# Antibody variants against a Myroides carrier domain-containing protein

The target is a carrier domain-containing protein from Myroides, possibly a single domain of it: MQLVRQLEKDFQLSVASDLIFNAQTAEELVVETQFFLEKVAVNTPAKFSSLLYRIDVAEADINNLQAGNLAEYLEQVTFLVLKREFQKVYIRNTL

The starting antibody Fv has a heavy and a light variable domain: VH: QVQLQESGPGLVKPSQTLSLTCTVSAYSNSNGYYWNWIRQHPGKGLEWIGYILADVLTNYNPSLKSRVTISRDTSKNQFSLKLSSVTAADTAVYYCARLEIDSPLESWGQGTTLTVSS VL: DIQMTQSPSSLSASVGDRVTITCRASQNIDDYLAWYQQKPGKVPKPLIYSASSLQSGVPSRFSGSGSGTDFTLTISSLQPEDVATYFCHQTDVEPSTFGAGTKLELK

Structure prediction before any mutation:
């Protein structure tokens, strides 16, 4: 799936060169993406910031997040990441 | 460019709580960045104090963890450091910073000197 | 905690010299290392991020290299304005830690 490959590329470049996604469904992809984002944000802050910059998540969207805890924050960041990665795939397929 | 500016009392007596504020200008406090406090003791190296990510994740240097609180006020584009039970060993220049590795966006404040003196 | 060992602790060099400062991490930190310049009475100024990437506005005579545990900051041709203390900083593993610094002076 082109979206999964786009995610793998961006995560491999910022987080770990051997990182792979195993998701087979959209629901699995959301869960797996959030899992990786949580591990990076908690364990390697520098890689988390680098990853968000590489994916090119809009700063205005991140600044508008309303979250009372880390889980809610990561759910919303996961949505923004997947949205931006899908846009990259869509743009590539239409040019 | 993001600009950061520390403000605080300059002088604090032993056993009191230090309260410092960092004002972030030119760009609002981002929920995607780690906002850090770092200090530099006279004639010595730099020591990382801790960070806050959004209002949802804080982490502190274990050497200071029992005395440190970092918090944000997004309505004022500010984040703050409280350090309790200060001693002369806490005399330092205190910096706030946005630290970035894979980006040219790293920015430090100009520093504010704190002296702990009877 | 990760110890960052800088060498040398101080050095003197002449204008035009090639200067090399090293930083060694007590464990692998990949490329999560930054170099800073601090002039007397001034705030640390970032020079290098991600071990080898030059910060905006930093002269091209500065370069960084290394990965894993051994890192080097190089000034290809020392200028008078490069007199400063230089620090490395790792941000791979918390708490993030700094080297003790290298004081660079003119002969």
């Amino acid at each position: 799936m082109q979206l999964v490959r786009q995610l793998e590329k961006d995560f491999q470049l910022s987080v770990a060169s051997d990182l792979i996604f195993n998701a087979q469904t959209a629901e699995e992809l959301v869960v797996e993406t959030q899992f990786f984002l949580e591990k990076v944000a908690v364990n390697t802050p520098a890689k988390f910031s680098s990853l968000l910059y590489r994916i090119d998540v809009a700063e205005a969207d991140i600044n508008n997040l309303q979250a009372g805890n880390l889980a809610e924050y990561l759910e919303q960041v996961t949505f923004l990441v997947l949205k931006r990665e899908f846009q990259k795939v869509y743009i590539r397929n239409t040019l | 460019q993001v600009q950061l500016q520390e403000s605080g009392p300059g002088l604090v007596k032993p056993s009191q709580t230090l309260s410092l504020t960092c004002t972030v200008s030119a760009y609002s406090n981002s929920n995607g960045y780690y906002w850090n406090w770092i200090r530099q003791h006279p004639g010595k190296g730099l020591e990382w104090i801790g960070y806050i990510l959004a209002d949802v994740l804080t982490n502190y240097n274990p050497s200071l963890k029992s005395r440190v609180t970092i918090s944000r006020d997004t309505s004022k584009n500010q984040f703050s450091l409280k350090l309790s039970s200060v001693t002369a060993a806490d005399t330092a220049v205190y910096y706030c910073a946005r630290l970035e590795i894979d980006s040219p966006l790293e920015s430090w404040g100009q520093g504010t000197t704190l002296t702990v003196s009877s | 905690d990760i110890q960052m060992t800088q060498s040398p602790s101080s050095l003197s060099a002449s204008v035009g010299d090639r200067v090399t400062i090293t930083c060694r991490a007590s464990q692998n930190i990949d490329d999560y290392l930054a170099w800073y310049q601090q002039k007397p009475g001034k705030v640390p100024k970032p020079l290098i991020y991600s071990a080898s990437s030059l910060q905006s506005g930093v002269p091209s005579r500065f370069s960084g290299s290394g990965s894993g545990t051994d890192f080097t900051l190089t000034i290809s041709s020392l200028q008078p304005e490069d007199v400063a203390t230089y620090f490395c900083h790792q941000t791979d593993v918390e708490p993030s830690t700094f080297g003790a610094g290298t004081k660079l002076e003119l002969k």

The site is largely helical and runs from about A41 to Y73 of the target. Initially, heavy CDR-H1 meets E59, I62, N63 and the surface around P45, CDR-H2 covers V42, L70 and Y73, and CDR-H3 reaches A46, S50 and Y53. The light chain lies near P45 and K47.

Numbering is sequential along each chain. Antibody residues are marked heavy or light, and unmarked residues belong to the target. Each variant is built on and compared with the template, the best design so far. All structures and outcomes here come from computation, not measurement.

## The heavy-chain loops across the site

Variant 1 changes heavy Y to H at position 27, G to Y at 32, V to T at 56 and L to A at 57, and is predicted to bind far worse. No reliable complex emerges. In the template, heavy V56 and L57 cover the surface around L70, and heavy G32 sits just off L52 and I62. Lost hydrophobic cover or crowding by the new ring could be responsible.

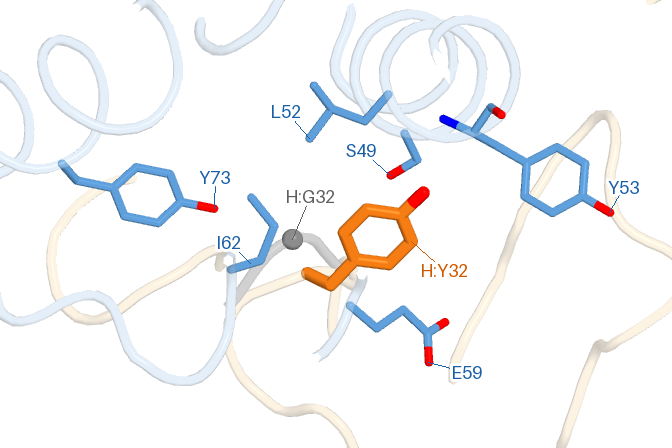
Heavy G to Y at position 32 near target L52, I62 and Y73, with the old side chain gray, the new one orange and target residues blue. Each close-up shows one of several predicted models, with close polar atoms joined by dashes; the text follows the consensus of the predictions, so the two can differ.

Variant 2, heavy S to T at position 30, is predicted to be neutral. The serine's hydrogen bond to N63 disappears and threonine makes no consistent contact, suggesting that this bond contributes little. The starting design remains the template.

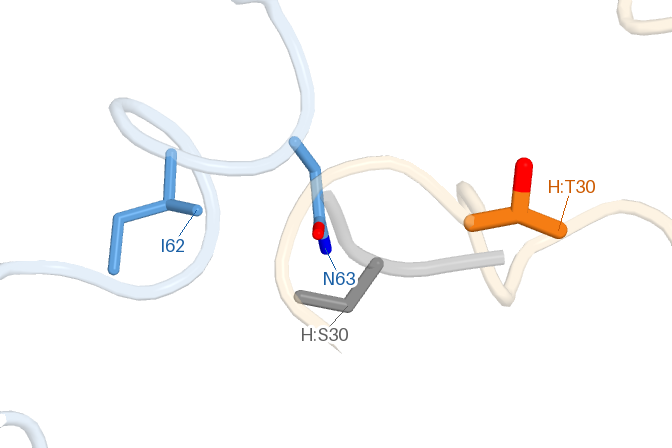
Heavy S to T at position 30, with target I62 and N63.

Variant 3 combines heavy Y to W at position 27, A to V at 54 and D to I at 102 with light T to F at 91. Predicted affinity is far lower, and the binding mode is uncertain. Isoleucine cannot reproduce the hydrogen bond from heavy D102 to S50, while the other changes add bulk near E59, Y73 and A46. Their effects cannot be separated.

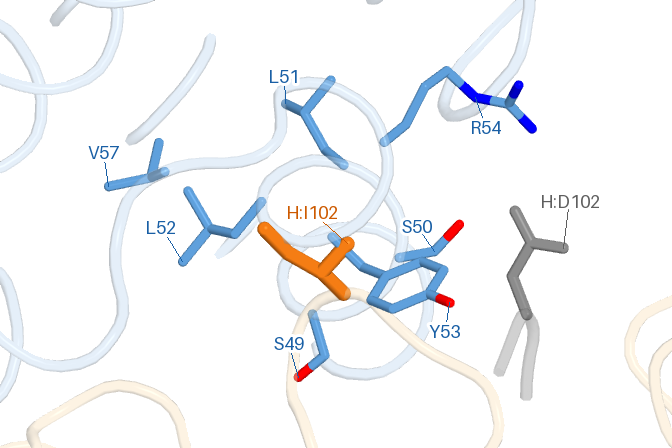
Heavy D to I at position 102 near target S50 and Y53, with the variant laid onto the earlier design's pose.

## CDR-H3 and the P45 surface

In variant 4, heavy L to I at position 105 is predicted to be beneficial. Leucine rests against Y53, whereas isoleucine has no persistent target contact, so the benefit is probably indirect. CDR-H1 resettles: heavy N31 hydrogen-bonds to the L65 backbone, and heavy G32 and Y33 engage N63. Contacts from heavy N31 to I62 and from heavy S30 to N63 are lost. This variant becomes the template.

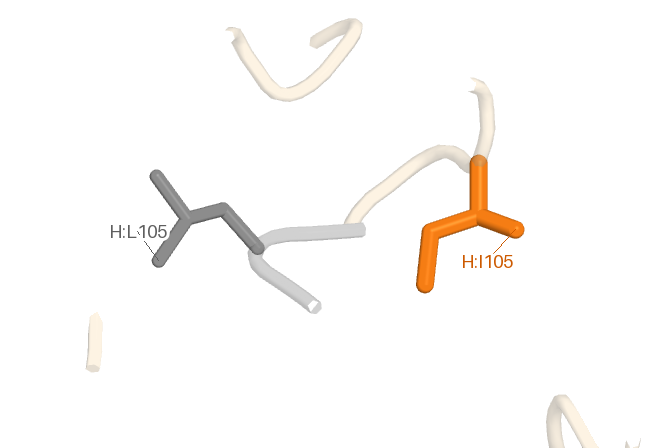
Heavy L to I at position 105, with the old binder laid onto the new pose and no target residue close enough to draw.

Variant 5 changes heavy Y to L at position 51 and is predicted to bind better. Both residues lie against P45, but leucine gives up a hydrogen bond that tyrosine makes to the V42 backbone in the template. Light E94 also loses packing against N43. A smaller aliphatic group may fit the proline more comfortably, although the contacts alone do not explain the gain. Heavy L51 is carried forward.

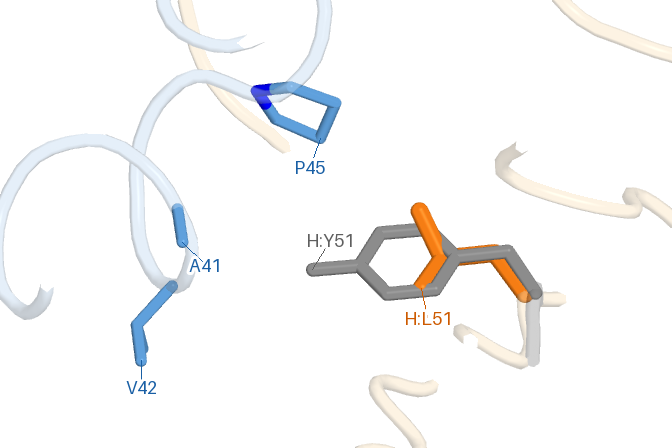
Heavy Y to L at position 51, with target A41, V42 and P45.

Variant 6 changes heavy S to L at position 28, N to T at 29, L to F at 57 and D to L at 102, a set predicted to be strongly deleterious. Heavy F57 still covers V42 and L70. Heavy D102 now lies against Y53 in the template, but its replacement meets L52 and E59 instead. Backbone hydrogen bonds from heavy N31 and G32 to N63 vanish, which may outweigh a new one from heavy E100 to S49.

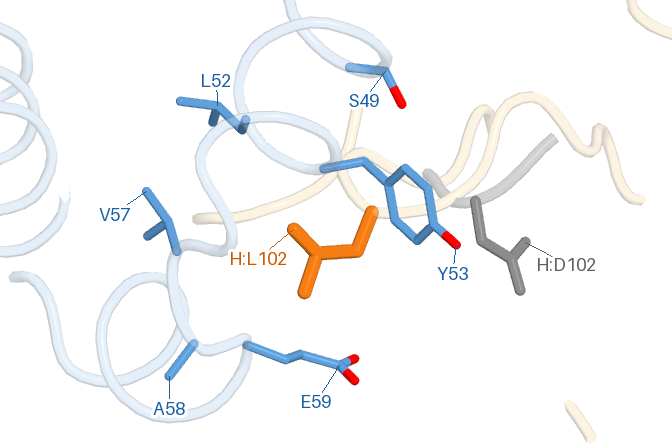
Heavy D to L at position 102 near target L52, Y53 and E59, with the old binder laid onto the new pose.

## CDR-H1 and the region around N63

Variant 7 carries heavy N to G at position 29, G to S at 32 and L to I at 99, plus light T to S at 91. It is predicted to bind much worse and has no dependable docked structure. In the template, heavy G32 bonds to N63 through its backbone and heavy L99 lies against P45. A side chain at the former or altered branching at the latter could upset the fit.

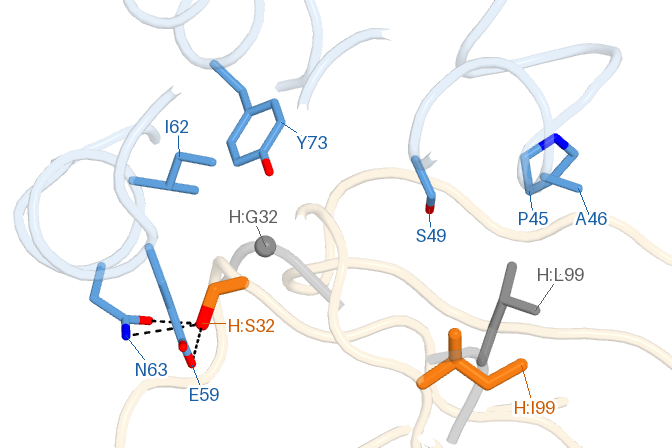
Heavy G to S at position 32 and L to I at 99, with target P45, I62 and N63.

Variant 8 joins heavy S to T at position 30, Y to L at 33 and Y to R at 34 with light T to S at 91. The combination is expected to hurt greatly, and its placement on the target is unresolved. It removes the hydroxyls that bond to E59 and the A41 backbone. It also puts a charge where heavy Y34 covers P45 and F48, plausibly a poor match for that nonpolar surface.

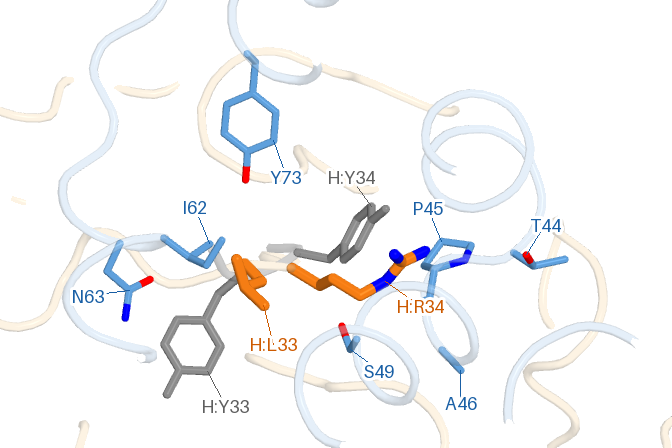
Heavy Y to R at position 34 and Y to L at 33 near target P45 and N63, with the variant laid onto the earlier design's pose.

With heavy S to F at position 30 alone, variant 9 has far lower predicted affinity. Either residue only grazes N63, but the neighbours shift. Heavy N31 trades its backbone-to-backbone bond with N63 for a side-chain one, heavy Y33 loses packing on N63, and heavy I101 leaves E59. Since threonine is tolerated here, the ring's bulk probably disturbs the loop.

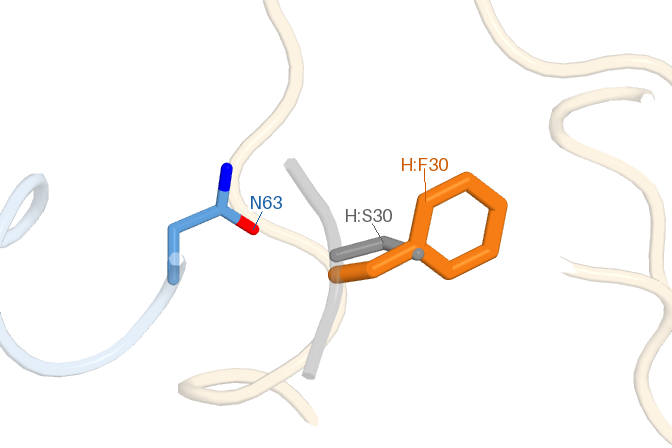
Heavy S to F at position 30, with target N63.

Variant 10 changes heavy S to F at position 30, N to D at 31, Y to D at 34 and L to A at 57. It is predicted to bind far worse and yields no trustworthy complex. Beyond the phenylalanine already seen alone, aspartate cannot donate the hydrogen bond that heavy N31 gives the L65 backbone. The other changes would reduce cover over P45, F48 and L70.

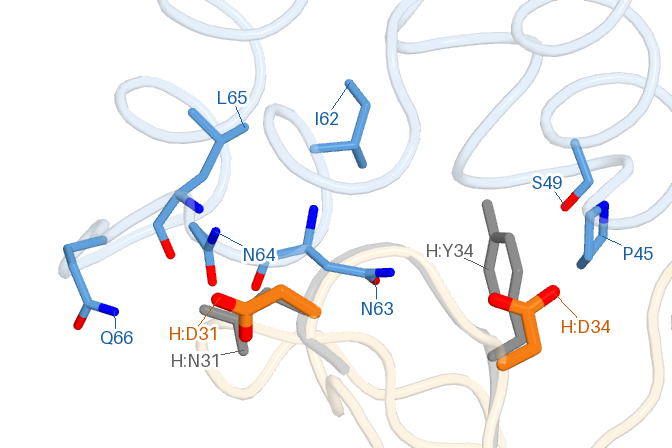
Heavy N to D at position 31 and Y to D at 34 near target P45, N63 and L65, with the variant laid onto the earlier design's pose.

Variant 11, heavy G to F at position 32, is predicted to be deleterious. The ring gains packing against L52, E59 and I62, but the glycine's backbone bond to N63 goes. Heavy N31 also loses its bond to L65 and its backbone pairing with N63. The added packing apparently fails to compensate for rearranging these hydrogen bonds.

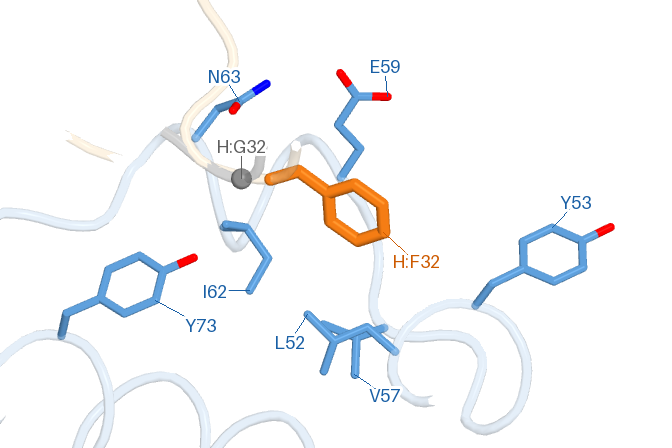
Heavy G to F at position 32, with target L52, E59, I62 and N63.

Variant 12 has heavy N to Q at position 31, Y to L at 33 and V to A at 56, with light E to Q at 94. Predicted affinity is much lower, and no clear binding mode results. Glutamine keeps the amide of heavy N31 but may overreach the L65 backbone. Heavy L33 cannot bond to E59, and heavy A56 offers less surface to L70 and Y73.

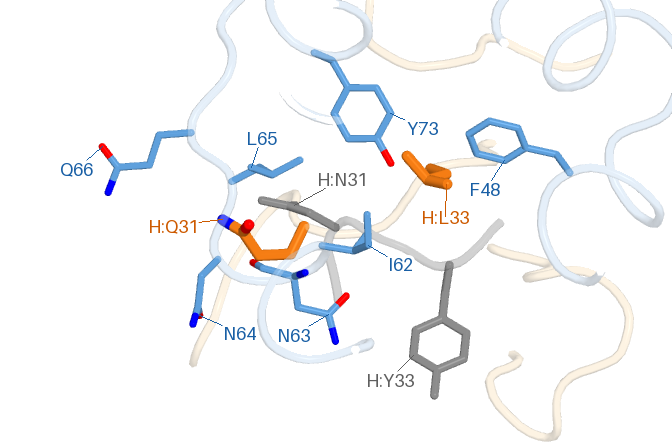
Heavy N to Q at position 31 and Y to L at 33, with target I62, N63, L65 and Y73.

## The E59 flank and the surface from V42 to K47

Variant 13 changes heavy S to D at position 28, Y to L at 33 and D to P at 102, and light D to I at 92. It is predicted to bind worse. Heavy L33 settles against I62, abandoning the tyrosine's contacts with E59 and N63, while heavy P102 stays against Y53. Light I92 still touches K47 but cannot form the aspartate's salt bridge. A new salt bridge from heavy R98 to E59 seems insufficient to offset these losses.

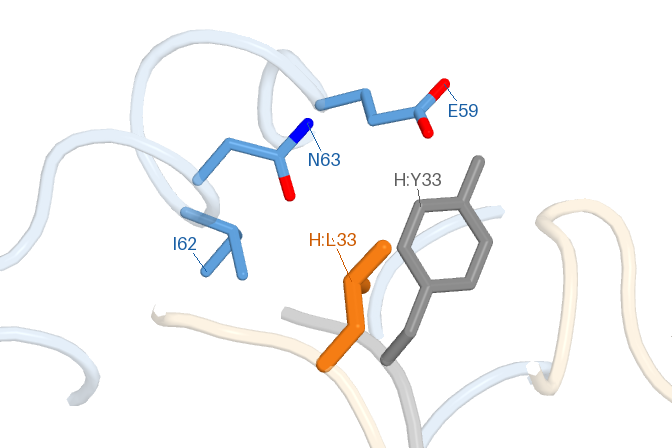
Heavy Y to L at position 33, with target E59, I62 and N63.

Variant 14 changes heavy Y to F at position 34, L to M at 53, L to Y at 57 and N to D at 59. These are expected to hurt severely, and the complex cannot be placed reliably. Heavy F34 and D59 lack the donors that bond to the backbones of A41 and V42 in the template. Altered packing against Y73 and L70 may also contribute.

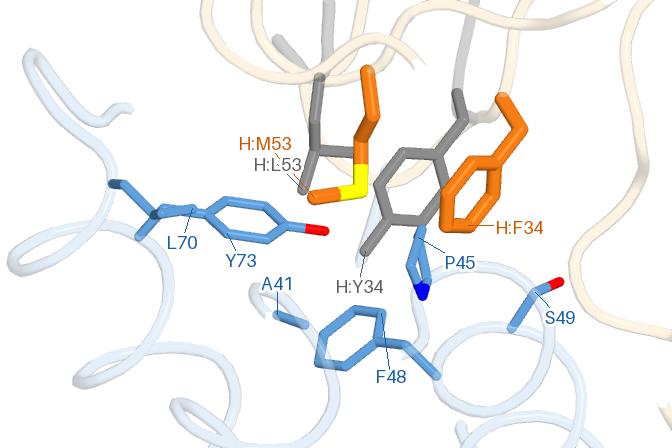
Heavy Y to F at position 34 and L to M at 53, with target A41, P45, F48 and Y73.

Variant 15 combines heavy N to E at position 31, G to N at 32 and L to I at 57 with light E to F at 94. It is predicted to bind far worse, with no credible docked arrangement. Both CDR-H1 residues that bond to N63 are replaced, and glutamate cannot donate to the L65 backbone. The changes beside L70 and P45 cannot be judged separately.

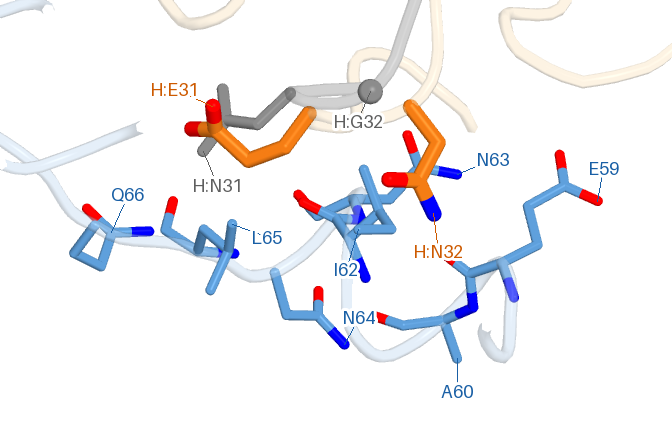
Heavy N to E at position 31 and G to N at 32 near target N63 and L65, with the variant laid onto the earlier design's pose.

Variant 16 changes heavy S to T at position 30 and I to Y at 101, and light Y to W at 32 and E to Y at 94. Predicted affinity is higher. Heavy Y101 keeps the isoleucine's packing on Y53 and E59, extends it to L52, and hydrogen-bonds to the L52 and V57 backbones. Light W32 loses a bond to the S14 backbone but covers S50 as well as A46 and K47. Light Y94 gives up the glutamate's hold on N43 and P45, while heavy N29 gains a bond to N64. The enlarged aromatic contacts are a plausible cause, though no variant isolates them. The whole set enters the template.

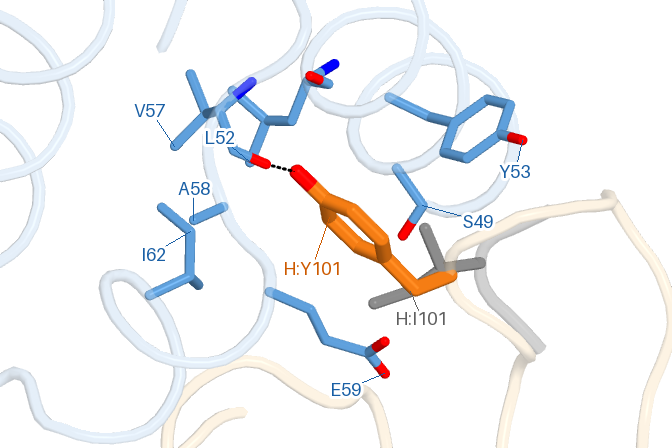
Heavy I to Y at position 101, with target L52, Y53, V57 and E59.

Variant 17, heavy L to I at position 51, is predicted to be neutral. Both side chains rest against P45, suggesting that either aliphatic shape fits. The template keeps leucine.

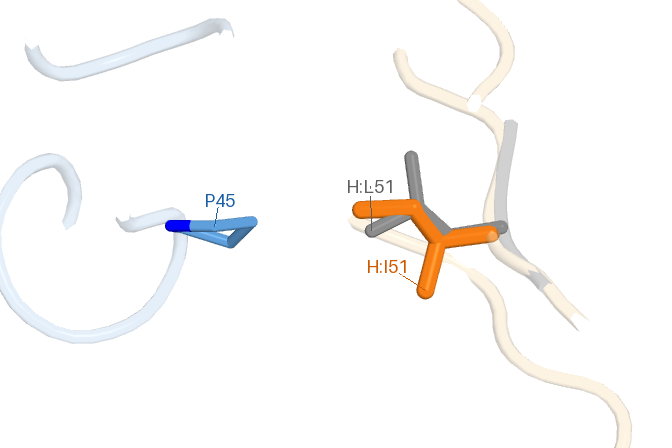
Heavy L to I at position 51, with target P45.

## What the target wants from a binder

The best design overall is variant 16, which has a confidently modelled interface and is predicted to bind far better than the start. It carries heavy T30, L51, Y101 and I105 with light W32 and Y94.

Its sequence is: VH: QVQLQESGPGLVKPSQTLSLTCTVSAYSNTNGYYWNWIRQHPGKGLEWIGLILADVLTNYNPSLKSRVTISRDTSKNQFSLKLSSVTAADTAVYYCARLEYDSPIESWGQGTTLTVSS VL: DIQMTQSPSSLSASVGDRVTITCRASQNIDDWLAWYQQKPGKVPKPLIYSASSLQSGVPSRFSGSGSGTDFTLTISSLQPEDVATYFCHQTDVYPSTFGAGTKLELK

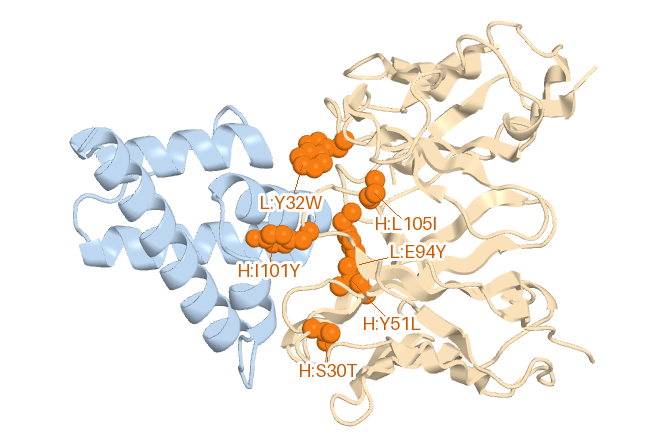
The final complex, with the target pale blue, the binder pale orange and side chains that differ from the start as orange spheres.

Around N63, the predictions favor a compact CDR-H1 with its backbone hydrogen bonds intact: serine or threonine at heavy 30, asparagine at 31 and glycine at 32. Phenylalanine at heavy 30 or 32 lowers predicted affinity even as a single change.

Over P45, they favor leucine or isoleucine at heavy 51, alongside heavy L99. Heavy L53, A54, V56 and L57 supply nonpolar cover across Y73, L70 and V42. Heavy Y33 and Y34 combine ring packing with hydrogen bonds to E59 and A41, heavy N59 bonds to the V42 backbone, and light D92 pairs with K47. Replacements at heavy 33, 34 and the covering positions appear only in combinations, so their individual importance is uncertain.

Along the helix from A46 to Y53, the favored design places large aromatics at heavy 101 and light 32, with isoleucine at heavy 105 apparently helping indirectly. The predictions argue against removing donors that face the target's backbone, putting charge over P45 and F48, or adding packing at the expense of the hydrogen bonds around N63.